Engineer: The target is the antitoxin HicB from Microbacteriaceae. Its site combines a helical face, neighbouring strands and loops, and the binder is an 88-residue minibinder.

Target sequence: MAGMTSSNSNSNSKPKRRFEATARREGRWWIVTVDELQAVTQARSVREIDDMATGLVSALLDLEPDDIEVHVEVQLPSEVAEAWREAGRLREQADEASRQAAELSRRAVRSLVSEQRVTQVDAAALLGISQQRVHQLAH

Starting binder: SPEVSKKIKELAKKVTALGIAVAGQSAPAKTMADSTYNLFREARKLLKDPKASKAEKRAIKQLYVTLIEFLLIVFILKLIEEAKKNNQ

Predicted complex (target, then binder):
Amino acid sequence: MAGMTSSNSNSNSKPKRRFEATARREGRWWIVTVDELQAVTQARSVREIDDMATGLVSALLDLEPDDIEVHVEVQLPSEVAEAWREAGRLREQADEASRQAAELSRRAVRSLVSEQRVTQVDAAALLGISQQRVHQLAH
Amino acid sequence: SPEVSKKIKELAKKVTALGIAVAGQSAPAKTMADSTYNLFREARKLLKDPKASKAEKRAIKQLYVTLIEFLLIVFILKLIEEAKKNNQ
Repeated sequence: MAGMTSSNSNSNSKPKRRFEATARREGRWWIVTVDELQAVTQARSVREIDDMATGLVSALLDLEPDDIEVHVEVQLPSEVAEAWREAGRLREQADEASRQAAELSRRAVRSLVSEQRVTQVDAAALLGISQQRVHQLAH
Repeated sequence: SPEVSKKIKELAKKVTALGIAVAGQSAPAKTMADSTYNLFREARKLLKDPKASKAEKRAIKQLYVTLIEFLLIVFILKLIEEAKKNNQ
């Protein structure tokens, strides 16, 4: 790979030391672990995690917070993660079904109104929908 | 600053008291974990204090490291408590 430019980074003045952390819910705390340092601290809320992780690394390695970047992966319990993924899958299925229903509805209204020359009032009565909805679907 | 130095001394007394409780197992692990969190918060706040000198920040960091060690011990004690419940 050819490095065509010497530098094109907005974080160019001083590179920060980077660390990886994980955060896991245990009881009423988030337990923040930096495996490479074999160290742990606590946070009460998700918003606090980055601050407490920075404090952990800063204290252990005697670094200034501005010289540290900690990337935190927040881990959900498996049953929560599974439920959230299943909800997402179901929402995607509902969206696809809704799109298909809309297409079929447009076809039905156009057939009634344009091909069979049923009035929009009568089409609404036949399909069990509002006249406003028939008008929208006829486009 | 004299204000930060005073707060560091107060924090150190609390860290020492927690260490005695951890070593003596004189409180439930859950209670000691609450104490470590409160002291982490105090230490973190002092580290951010613009009046804190370099020497004062180093002292605070030493207390922070001690808290990390206490929390690791508290986790071990919690595991032992859970294992005893599972054997009953």

Analyst: The binder meets that site with its second and third helices. All structures and binding effects here, however plausible, are computed rather than measured.

Engineer: What does the binder substitution I68D do?

Analyst: It is predicted to bind worse than the start. I68, on helix 3, rests against the target's A39, L56 and L60. The mutant has no reliable pose, but burying a charge in that nonpolar patch is probably costly.

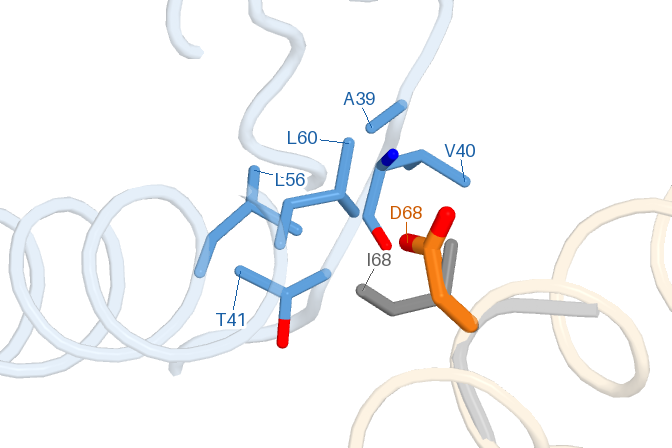
I68D overlaid on the starting pose near target A39, L56 and L60, with the old side chain gray, the new one orange and target residues blue. Here and below, any dashes link polar atoms that lie close in one sampled model; some don't hold up in repeat predictions, and the text doesn't count them.

Engineer: And D34Y, on helix 2?

Analyst: It ranks lower. D34 forms a salt bridge with target R28 and touches W29. Tyrosine cannot keep that charge pairing, though its own placement is uncertain.

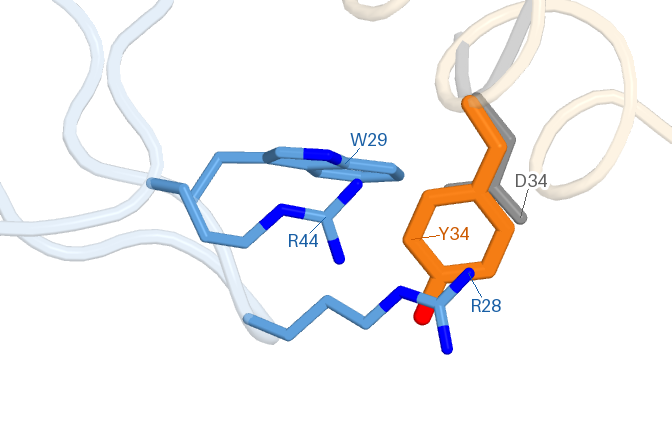
D34Y overlaid on the starting pose near target R28, W29 and R44.

Engineer: What about Y37L?

Analyst: Predicted affinity is lower. Y37, on helix 2, lies against target W29, Q42, A43, R44 and E48, with a hydrogen bond to E48 and a backbone one to Q42. Leucine lacks both ring and hydroxyl, a plausible cause, although the mutant cannot be placed confidently.

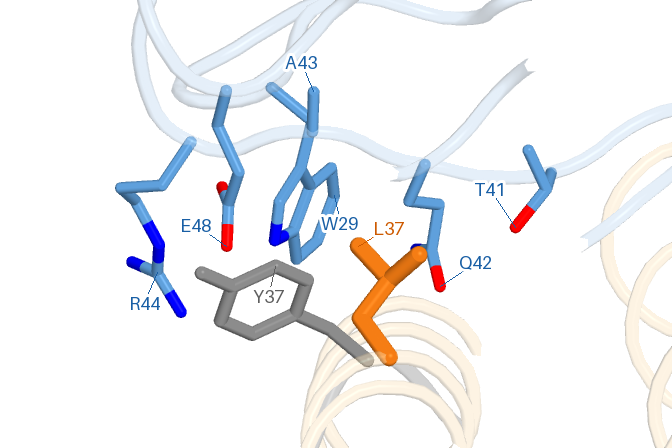
Y37L overlaid on the starting pose near target W29, Q42 and E48.

Engineer: How does K61V fare?

Analyst: It underperforms in silico. From helix 3, K61 lies along target S58 and A59, pairs with D62 and hydrogen-bonds to the L63 backbone. No dependable pose emerges, but short, uncharged valine presumably cannot replace those polar links.

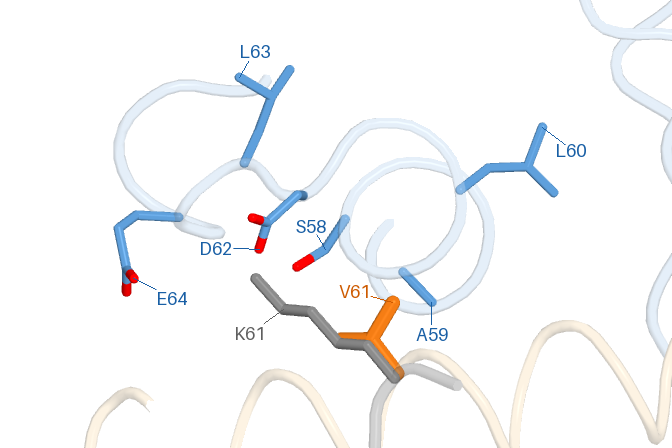
K61V overlaid on the starting pose near target A59, D62 and L63.

Engineer: And R41Y?

Analyst: The modelled interaction gets weaker. R41, on helix 2, makes a salt bridge with target E48. Losing the charge may be the reason, though the mutant's contacts are unresolved.

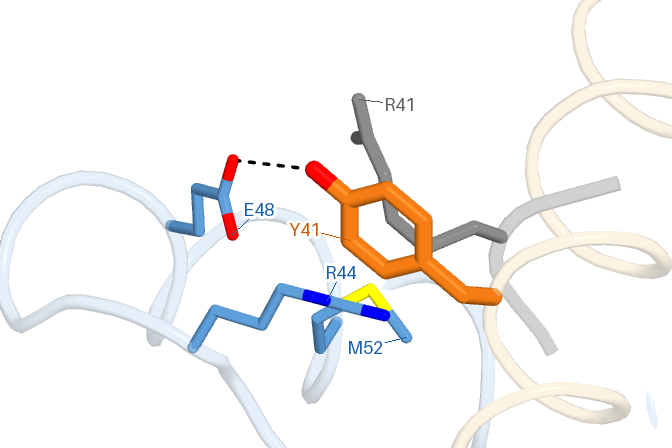
R41Y with target R44, E48 and M52.

Engineer: What does the binder's R44Y do?

Analyst: It is predicted to bind far better and becomes the running best. The helix 2 arginine touches target D51 and G55, with a salt bridge and hydrogen bond to D51. Tyrosine gives up those bonds but covers D51, T54 and G55. Glycine has no side chain, so it probably leaves a flat spot suited to a ring. Binder L47 and K48 also reach target P65, while K48 loses its pairing with D51.

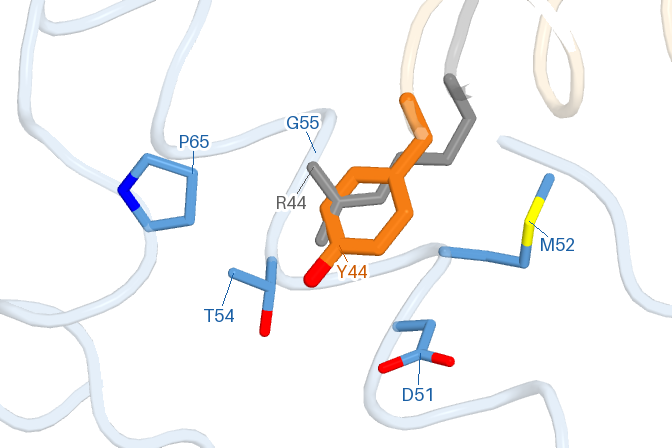
R44Y with target D51, T54, G55 and P65.

Engineer: With Y44 kept, what about Y64Q?

Analyst: Predicted affinity is much lower. Y64, on helix 3, covers target G55, L56 and A59, whereas glutamine reaches only A59. A polar amide seems a poor match for this nonpolar surface.

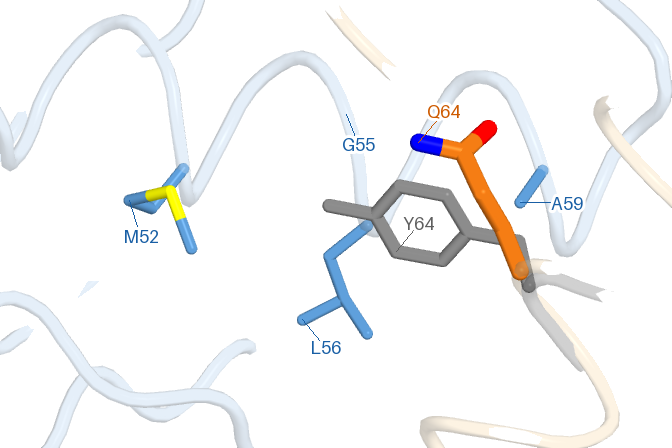
Y64Q with target G55, L56 and A59.

Engineer: And F40Y?

Analyst: It ranks far lower. F40, on helix 2, touches target T41 and M52. Tyrosine keeps only M52, and binder T36 and Y37 lose hydrogen bonds to target Q42. The added hydroxyl may not fit this close-packed spot.

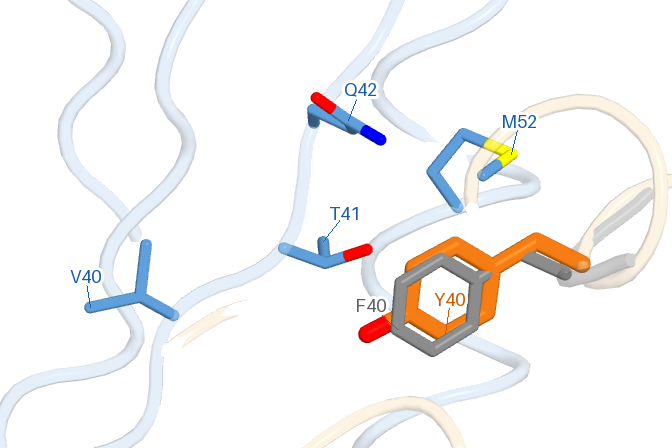
F40Y with target T41, Q42 and M52.

Engineer: What happens with Y64M?

Analyst: It outperforms the running best in silico and is carried forward. Methionine keeps target G55 and A59 but drops L56. Binder F40 trades target T41 for G55, while binder Y44 and V65 gain target P65 and L60, respectively. A flexible nonpolar chain may let the helices settle differently. The same Q42 hydrogen bonds vanish here too, so their loss alone is unlikely to explain F40Y.

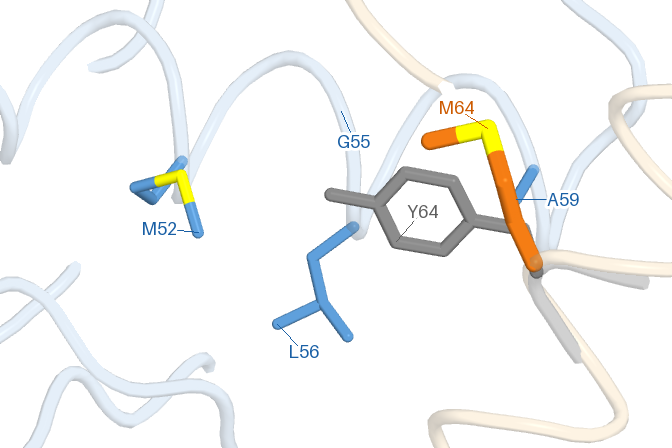
Y64M with target G55, L56 and A59.

Engineer: On R44Y+Y64M, what does A33K do?

Analyst: The modelled interaction gets much weaker. This helix 2 position keeps its backbone hydrogen bond to target Q42, and binder Y37 merely loses packing against target E48. The contacts don't explain so large a drop.

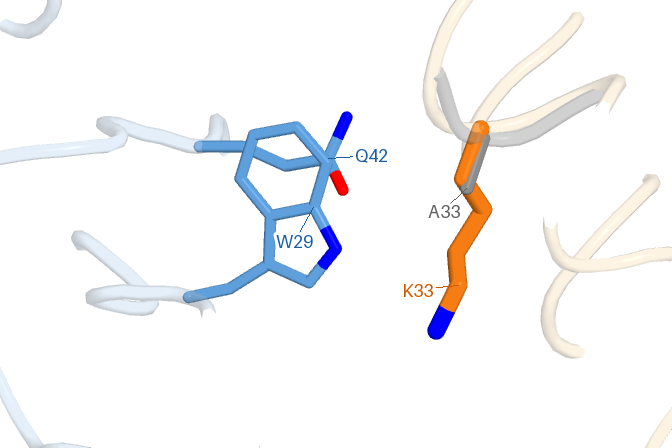
A33K with target W29 and Q42.

Engineer: And its neighbour, M32L?

Analyst: Predicted affinity is essentially unchanged. Neither side chain makes lasting contact with the target, and M32 stays.

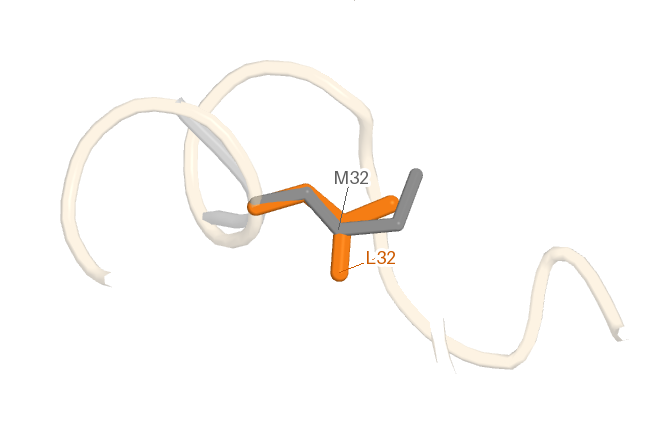
M32L, with no target residue near enough to draw.

Engineer: How about Y37I?

Analyst: It is predicted to bind far worse. Isoleucine retains target W29, R44 and M52 but loses Q42, A43 and E48, including the E48 hydrogen bond. Binder A33 also lets go of target Q42, and binder R41 sits near the like-charged target R44. As with leucine, a smaller aliphatic chain apparently cannot span this site.

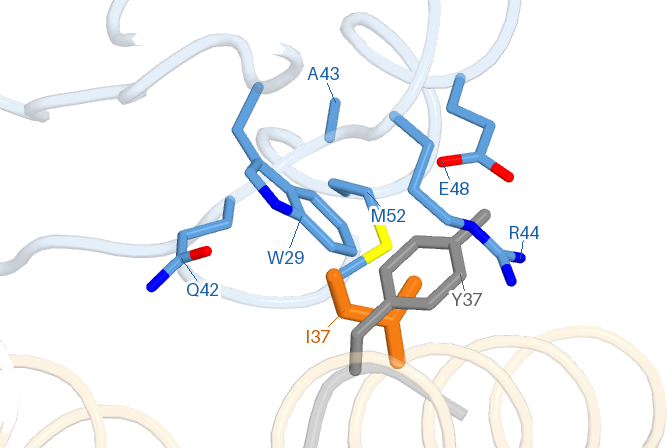
Y37I with target W29, Q42, R44, E48 and M52.

Engineer: What about I68M?

Analyst: This mutant ranks lower. Isoleucine touches target L56 and L60, and methionine only L56. Taken with I68D, that suggests shape matters here as well as nonpolar character.

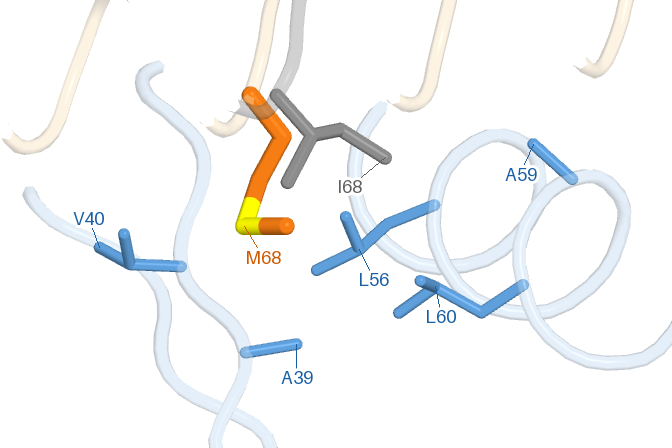
I68M with target L56 and L60.

Engineer: And F75R, further along helix 3?

Analyst: Predicted affinity is higher, making this the running best. Phenylalanine lies on target I31 and V40. Arginine keeps I31 and adds a salt bridge to target E26, while binder L71 picks up V40. Its long chain probably preserves some packing while delivering a complementary charge.

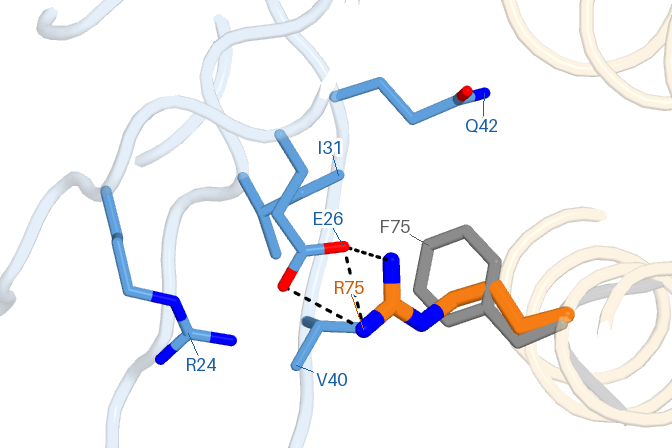
F75R with target E26, I31 and V40.

Engineer: With R75 in place, what does the reversal M64Y do?

Analyst: It underperforms in silico, so M64 stays. Both residues touch target G55 and A59, but the contacts that binder F40, Y44 and V65 gain with methionine disappear. New ones, including a salt bridge from binder K48 to target D66, apparently don't compensate.

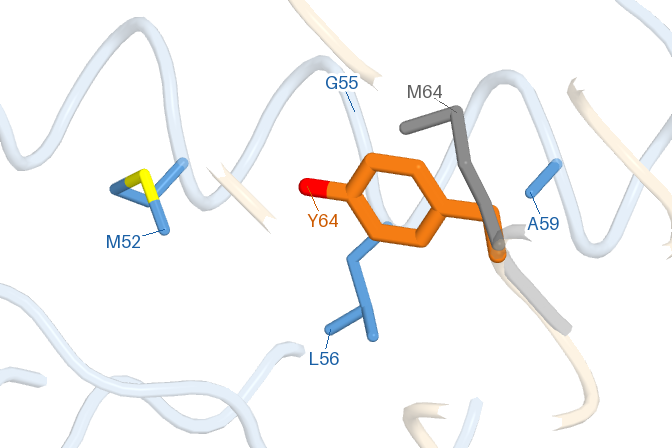
M64Y with target G55 and A59.

Engineer: How does A33F fare?

Analyst: It is predicted to bind worse. The backbone bond to target Q42 persists and the ring adds packing against W29 and Q42, but binder R75 loses target I31. Considering lysine too, bulk here may disturb the surrounding fit.

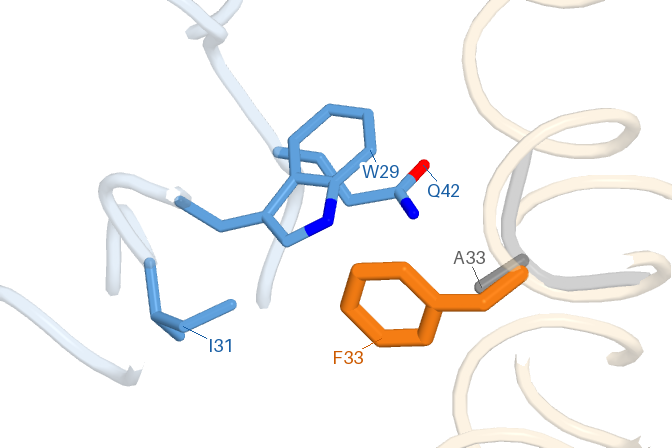
A33F with target W29, I31 and Q42.

Engineer: And Y44F?

Analyst: It ranks about level, and Y44 stays. Both rings cover target D51, T54, G55 and P65, suggesting that the hydroxyl adds little.

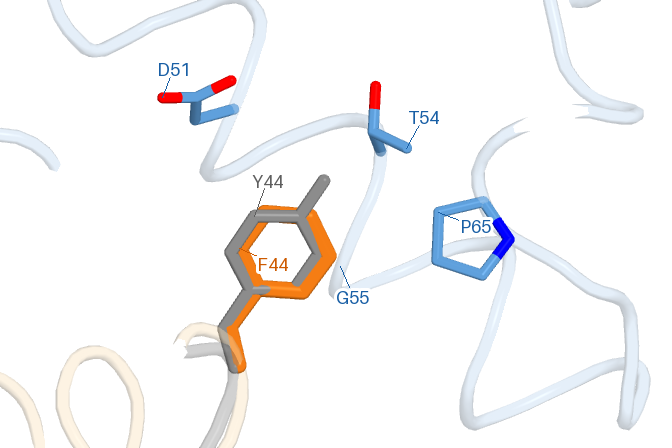
Y44F with target D51, T54, G55 and P65.

Engineer: Which design ranks highest overall?

Analyst: R44Y+Y64M+F75R, which is predicted to bind far better than the start and has a confidently modelled interface.

Its sequence: SPEVSKKIKELAKKVTALGIAVAGQSAPAKTMADSTYNLFREAYKLLKDPKASKAEKRAIKQLMVTLIEFLLIVRILKLIEEAKKNNQ

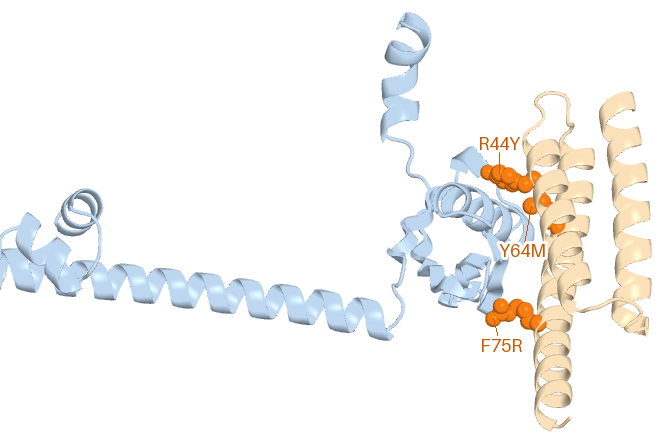
The final complex, with the target pale blue, the binder pale orange and side chains that differ from the start as orange spheres.

Engineer: So what does this target want from a binder?

Analyst: The predictions favor nonpolar cover for the target helix around G55 to L60: an aromatic ring at binder position 44, phenylalanine at 40, methionine at 64 and isoleucine at 68. They also favor tyrosine at 37, spanning target W29 and E48, and small alanine at 33. Around that core, binder R41, K61 and R75 pair with target E48, D62 and E26, respectively, while binder D34 pairs with a target arginine, R44 in the final model.

They disfavor charge or a polar amide in the nonpolar patch, a hydroxyl at 40, bulk at 33, aliphatic replacements at 37, and the neutral replacements tried at 34, 41 and 61.